The starting design is an 86-residue minibinder that lays its third and fourth helices against a CMP/dCMP-type deaminase domain-containing protein from Candidatus Macondimonas diazotrophica. All structures and binding outcomes here come from computer prediction, not measurement.

Target sequence: MGAKVDKWTLRFLSMAQSVARWSKDPSTRVGAVLVSPDRRIVIPGYNGLPRGIEDSTDRLLNREWKLRTILHAEHNAILTARQDVSGWTMYVTHHPCSNCAAVMVQSGIGAVHYIRDDAFEDKWRCSLETAGILFKEAGVHVEGHRLWMG

Starting binder: MSEALRRFVERLPNMPPEARAIGEEFLRRYKDVRTIDQLEDLAIEKMEQVVALIMEDDDEELINAYDNLFTLRMKLRRELEAAARQ

Structure prediction before any mutation:
């Protein structure tokens, strides 16, 4: 039996998993919800091409083109907020990459909760280790949740 | 029967009754699942139903049921991925 996860954290991570289903990404679908301190505002974000850009299957299967153009779930949630999100909490289905960590630190995000995925984290180790450094130096609370046994 | 399914069935009797019912419905509907997208949609639907129970009753056994269902989802996903690589 693992450590008990807070029910609000589980609720928002569950919402992030539902939001991930909106992504058309053929390899990794990422979902996020950005939540105000009083939990009254919940802003979704998922990885995808920018609004107004054709997201055909052919483009999304072109890995090089996709990697140059795709926006991450965390970025999209922050951009959608269109307000000061200092002290807000990000709930995301996967560990943030270094670029998303930088944006979250600059935006003043106070906490990040994600779902542990050993294969994903091993694949992206360098970027995720860099993200961890940024979060630690900025004093962002980061918590990975082992919600399944792989 | 998949080993993942067999182990999940073995855990059903230990779940609170409402979570057990959700797990049983997952198993019934999984018989018609053929694709990773169908699996993910079904699993996330059922996991959300368990979360709703947890929000009403912060019961550790409900959290255990959630973990069991999530684990089943990820193992079944791997099986479907492996079957697609011919």
């Amino acid at each position: 039996m693992g450590a008990k996860v807070d029910k609000w954290t589980l609720r928002f991570l569950s919402m992030a998993q539902s939001v991930a289903r909106w992504s058309k990404d053929p390899s990794t679908r990422v979902g996020a919800v950005l939540v105000s301190p009083d939990r009254r505002i919940v802003i979704p974000g998922y990885n995808g091409l920018p609004r107004g850009i054709e997201d055909s299957t052919d483009r999304l299967l072109n890995r090089e083109w996709k990697l140059r153009t795709i926006l991450h779930a965390e970025h999209n949630a922050i951009l959608t907020a269109r307000q000061d999100v200092s002290g807000w909490t990000m709930y995301v289905t996967h560990h943030p990459c270094s670029n998303c960590a930088a944006v979250m630190v600059q935006s003043g995000i106070g906490a990040v909760h994600y779902i542990r995925d050993d294969a994903f984290e091993d694949k992206w180790r360098c970027s995720l280790e860099t993200a961890g450094i940024l979060f630690k130096e900025a004093g962002v609370h980061v918590e990975g949740h082992r919600l399944w046994m792989g | 029967m998949s080993e993942a399914l067999r182990r999940f069935v073995e855990r059903l009797p230990n779940m609170p009754p409402e979570a057990r019912a959700i797990g049983e419905e997952f198993l019934r509907r999984y018989k018609d699942v053929r694709t990773i997208d169908q699996l993910e949609d079904l699993a996330i639907e059922k996991m959300e139903q368990v979360v709703a129970l947890i929000m009403e009753d912060d019961d550790e056994e409900l959290i255990n049921a959630y973990d069991n269902l999530f684990t089943l989802r990820m193992k079944l996903r791997r099986e479907l991925e492996a079957a697609a690589r011919q």

The binder's helix 3 follows a target helix from Lys7 to Arg21, offering hydrophobic side chains toward one end and acidic ones toward the other. Helix 4 meets the target's Leu10, Gln17 and the loop from Leu147 to Met149. Each trial makes replacements in the binder's parent sequence, the best design so far.

What does Met47Ser + Lys75Arg do?

Prediction: The pair is very damaging. Binder Met47, in helix 3, only grazes target Gln17, and serine loses that touch. Arg75, in helix 4, brushes target Gly150, and binder Phe70 leaves target Ile115. These small shifts hardly explain the drop.

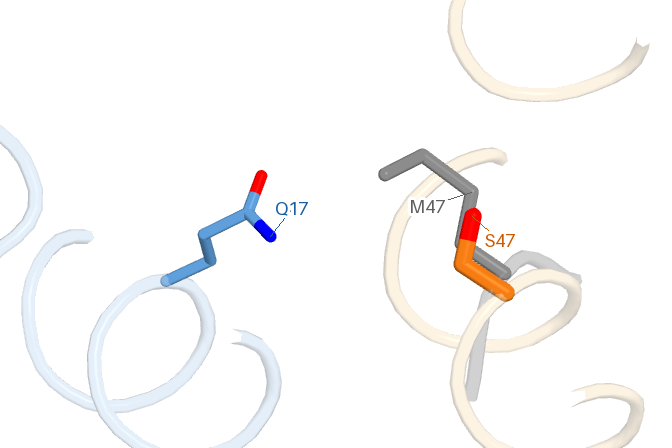
Met47Ser near target Gln17, with the old side chain gray, the new one orange and target residues blue. These views use one predicted model apiece and draw its polar contacts as dashes; the text counts only contacts that most of the models share.

How does Met55Gln + Tyr66Thr fare?

Prediction: The modelled interaction gets much weaker. Binder Met55 rests against target Lys7, Trp8 and Arg11, while Tyr66 covers target Leu10 and Leu147 and hydrogen-bonds to Gln17. With the replacements, the binder cannot be placed reliably. Lost hydrophobic surface on both helices is a plausible cause.

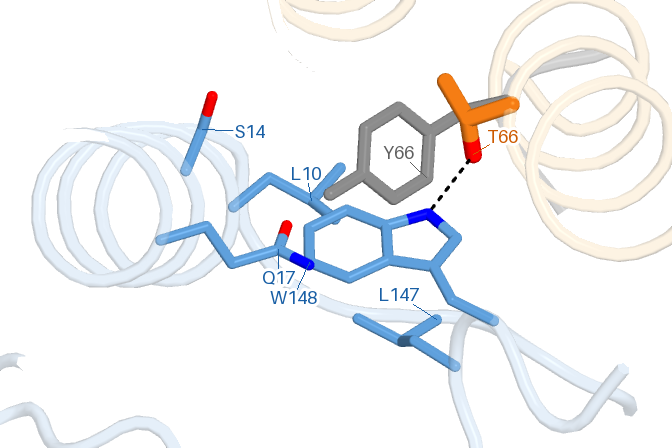
Tyr66Thr with target Leu10, Ser14, Gln17, Leu147 and Trp148.

What about Thr71Met?

Prediction: Predicted affinity decreases sharply. Threonine's hydroxyl lets binder position 71 hydrogen-bond to the backbone of target Met149, whereas methionine leans on target Trp148. Binder Asp67 gains backbone hydrogen bonds to both residues, and Phe70 leaves target Gln17. With gains alongside losses, the contacts give no clear reason.

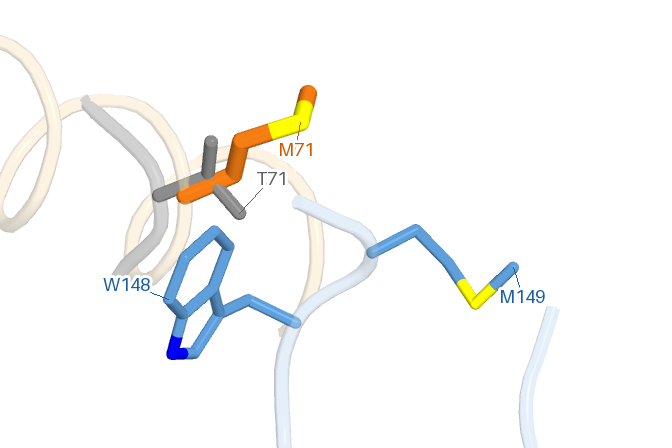
Thr71Met beside target Trp148 and Met149.

Does Glu60Lys matter?

Prediction: It is tolerated, and the parent stays. Neither side chain at this helix 4 position keeps a steady hold on the target, which probably explains why reversing the charge matters so little.

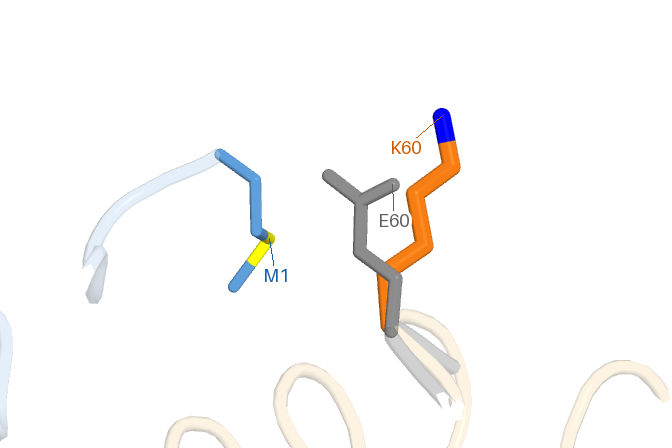
Glu60Lys with target Met1.

What follows from Glu40Asp?

Prediction: This replacement is strongly damaging. Binder Glu40, in helix 3, lies against target Arg21. The shorter aspartate keeps that contact and adds a salt bridge, so the contacts do not explain the result. Aspartate's lower tendency to form helices may contribute.

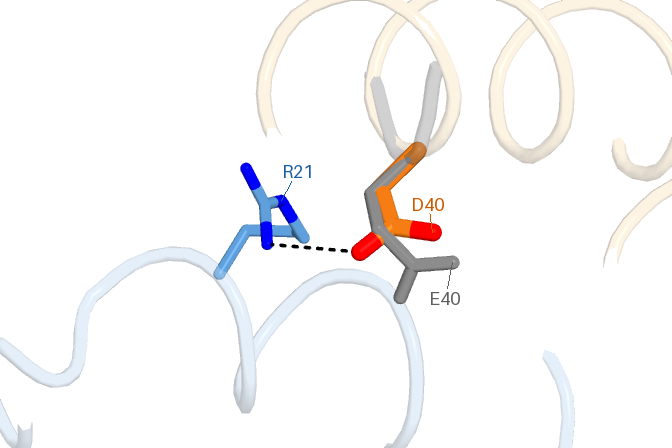
Glu40Asp beside target Arg21.

How does the binder respond to Asp58Glu + Tyr66Phe?

Prediction: Modelled affinity falls steeply. At binder loop position 58, a salt bridge with target Lys4 gives way to a hydrogen bond with the Lys7 backbone. Phe66 still covers target Leu10 and Leu147 but has no hydroxyl for Gln17. Binder Ile54 gains target Lys7, while Val51 loses Leu10. Either lost polar link could matter.

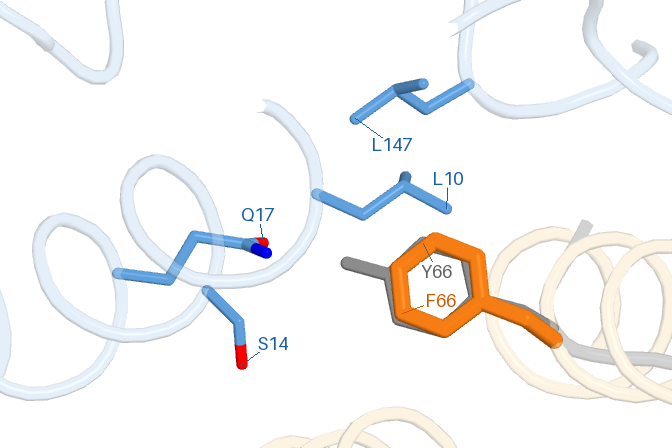
Tyr66Phe with target Leu10, Ser14, Gln17 and Leu147.

What comes of Glu10Ala + Asp67Gly?

Prediction: The pair is advantageous and becomes the parent sequence. Binder position 10, in helix 1, has no steady target contact either way. Asp67 only skims target Leu147, while glycine lightly touches Met1, Leu147, Trp148 and Met149. Binder Phe70 loses target Gln17. Removing a charged side chain may let the target's loop settle closer, though neither replacement is tested alone.

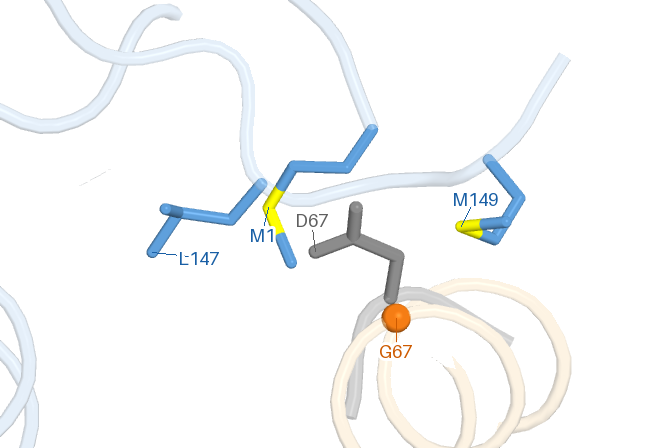
Asp67Gly near target Met1, Leu147 and Met149.

What is the effect of Ile63Tyr?

Prediction: Predicted affinity increases, and Tyr63 is carried forward. In the current parent, this helix 4 isoleucine just reaches target Met1. The longer tyrosine nestles against target Met1, Val5 and Leu10 and hydrogen-bonds to the Lys7 backbone, while binder Asp58 stops resting on Lys7. A ring with a polar tip plausibly suits this mix of hydrophobic side chains and open backbone, though it need not be the only fit.

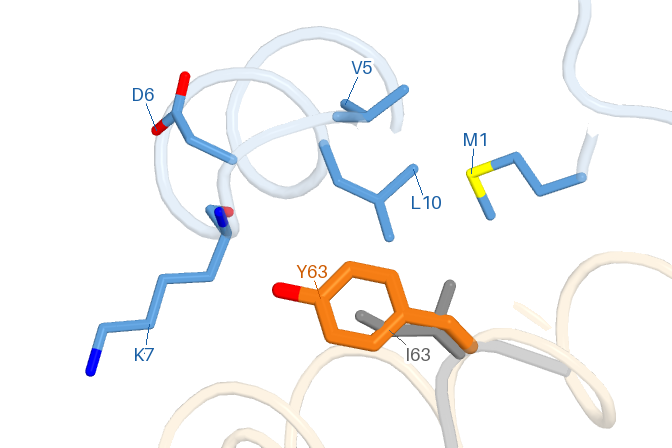
Ile63Tyr with target Met1, Val5, Lys7 and Leu10.

Where does Met55Glu + Tyr63Ile lead?

Prediction: To a far weaker modelled interaction. Binder Glu55 forms a salt bridge with target Arg11 but gives up methionine's packing against Lys7 and Trp8. Ile63 merely grazes target Val5, and binder Val51 loses Arg11. Returning to isoleucine undoes the previous gain, and a charge may be a poor substitute for hydrophobic contact at 55.

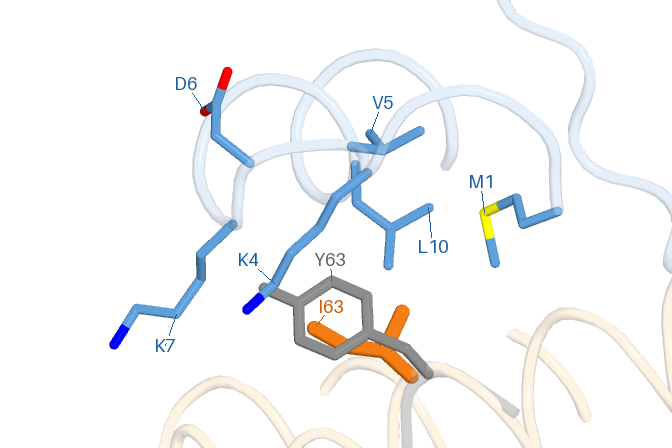
Tyr63Ile with target Met1, Val5, Lys7 and Leu10.

And Tyr63His?

Prediction: Predicted affinity is essentially unchanged, so tyrosine stays. Histidine lacks the hydrogen bond to target Lys7 and only brushes Val5 and Leu10. Binder Asp58 settles back against Lys7, perhaps compensating.

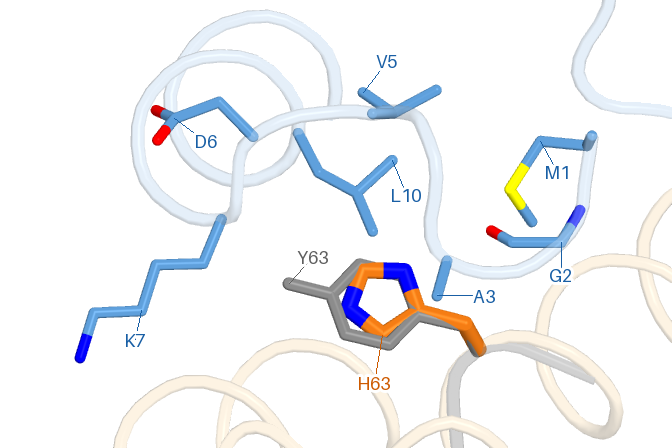
Tyr63His with target Met1, Val5, Lys7 and Leu10.

What does Thr71Phe bring?

Prediction: It is tolerated, without displacing the parent. The ring gives up threonine's hydrogen bond and lies against target Trp148, Met149 and Gly150. Binder Asn64 now touches Met149, and Gly67 bonds to it backbone to backbone. These gains may balance the loss. The parent has changed since the methionine trial, so the two are not directly comparable.

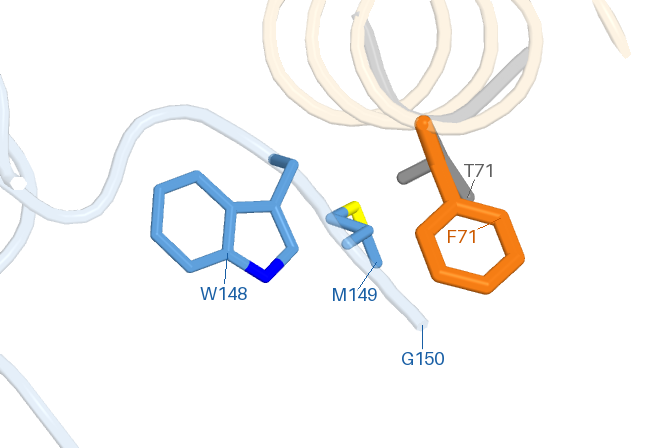
Thr71Phe beside target Trp148, Met149 and Gly150.

How does Tyr66Trp + Phe70Ile turn out?

Prediction: The combination is severely damaging. Binder Trp66 keeps tyrosine's contacts with target Met1, Leu10 and Leu147 but not its hydrogen bond to Gln17, and binder Arg73 loses its own bond to Gln17. Ile70 retains target Leu147 and Trp148 but falls short of Ile115. Both the polar and the hydrophobic losses may contribute.

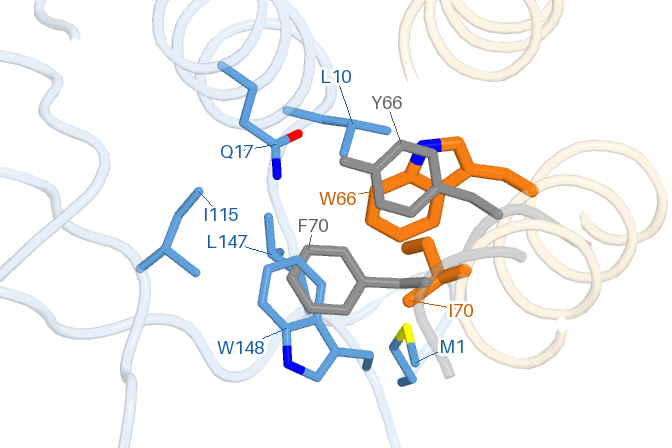
Tyr66Trp + Phe70Ile with target Leu10, Gln17, Ile115, Leu147 and Trp148.

What happens with Phe70Lys + Thr71Ser?

Prediction: Computed affinity decreases greatly. Binder Lys70 still lies along target Leu147 and Trp148, but misses Ile115 and brings a charge to a hydrophobic patch, which is probably costly. Ser71 does not keep the bond to target Met149. Binder Met74 also leaves Trp148, while Tyr63 gains a hydrogen bond to the target's Val5 backbone.

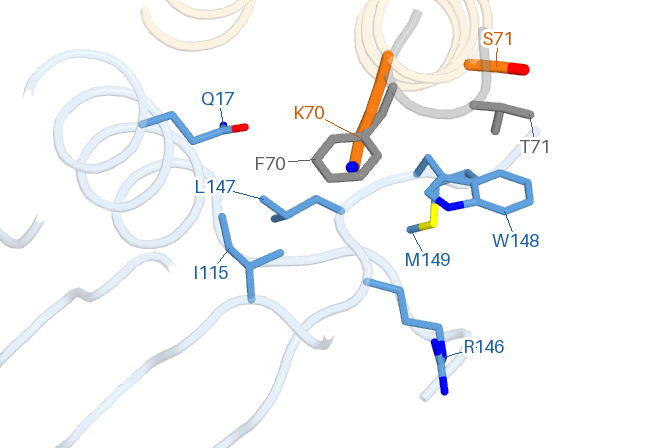
Phe70Lys + Thr71Ser with target Ile115, Leu147, Trp148 and Met149.

What does Tyr63Ala change?

Prediction: The modelled interaction is about as strong, and the parent is kept. Alanine loses the ring's packing and hydrogen bond, only skimming target Met1, while binder Asp58 again returns to target Lys7. Tyrosine's contacts therefore seem dispensable. Isoleucine may simply fit poorly here, perhaps because its branched side chain is less suited to this spot on the helix.

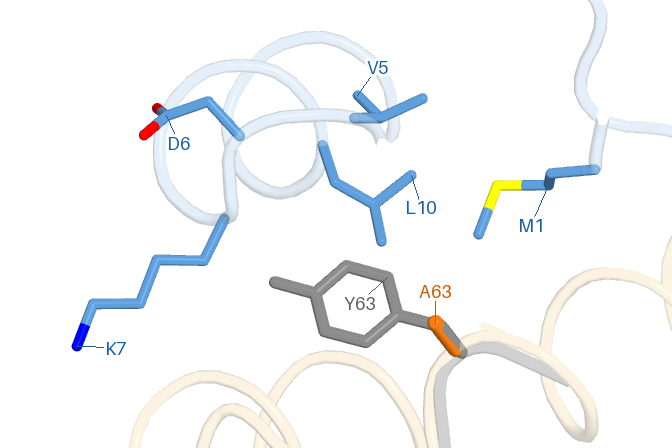
Tyr63Ala with target Met1, Val5, Lys7 and Leu10.

How about Thr71Trp?

Prediction: It too is tolerated, and threonine remains. Tryptophan trades the hydrogen bond for packing against target Met149 and Gly150. As with phenylalanine, binder Asn64 touches Met149 and the Gly67 backbone bonds to it, suggesting that this loop can be held in more than one way.

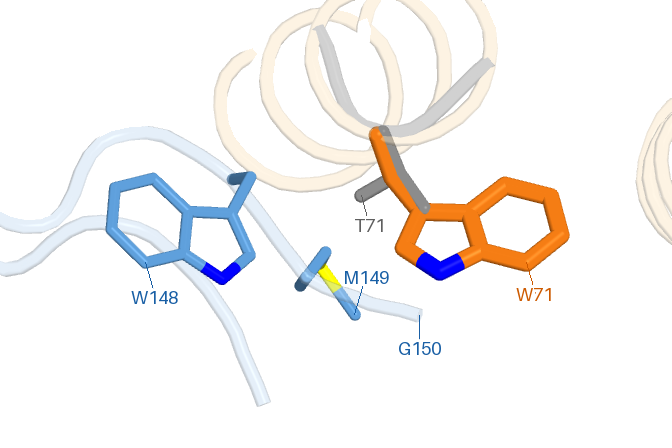
Thr71Trp beside target Trp148, Met149 and Gly150.

What results from Ile44Phe + Arg73His?

Prediction: A large decrease in predicted affinity. Binder Ile44 fits against target Gln17, Ser18 and Arg21, and the bulkier phenylalanine loses Ser18. Histidine, shorter than arginine, drops the hydrogen bond from binder position 73 to Gln17. Either change could be responsible.

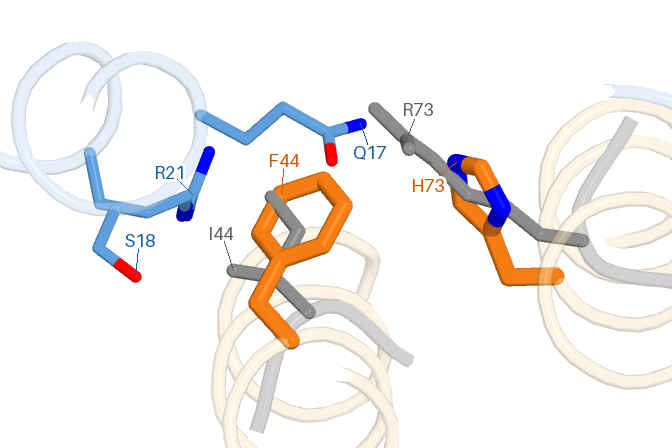
Ile44Phe + Arg73His with target Gln17, Ser18 and Arg21.

The best design overall carries Glu10Ala + Ile63Tyr + Asp67Gly. Its predicted binding is far stronger than the starting design's, and its interface is modelled with confidence.

Final binder: MSEALRRFVARLPNMPPEARAIGEEFLRRYKDVRTIDQLEDLAIEKMEQVVALIMEDDDEELYNAYGNLFTLRMKLRRELEAAARQ

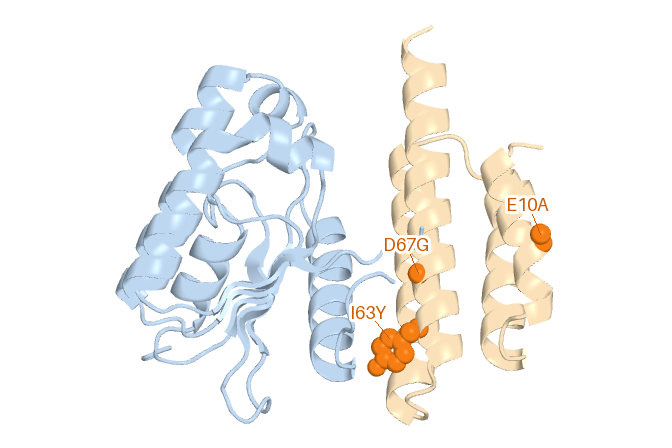
The final complex, with the target pale blue, the binder pale orange and the side chains that differ from the start as orange spheres.

On helix 3, the predictions favor keeping the binder's acidic Asp37, Glu40 and Asp41 around target Arg21, with glutamate rather than aspartate at 40. Ile44 and Glu48 meet target Ser18, while hydrophobic Val51 and Met55 cover the stretch from Lys7 to Arg11. On helix 4, they favor Tyr66 and Arg73 as hydrogen-bond partners for target Gln17, and Phe70 and Met74 against the hydrophobic patch around Trp148. Much of this rests on paired replacements or unchanged positions, so individual contributions remain uncertain.

Elsewhere the predictions allow more freedom. Binder position 63 is predicted to do better with tyrosine, histidine or alanine than with isoleucine. Glycine at 67 is favored together with alanine at 10, and in that setting position 71 accepts threonine or an aromatic ring. The predictions argue against polar side chains at 55 or 70, against losing the bonds to target Gln17, and against assuming that an extra salt bridge raises predicted affinity.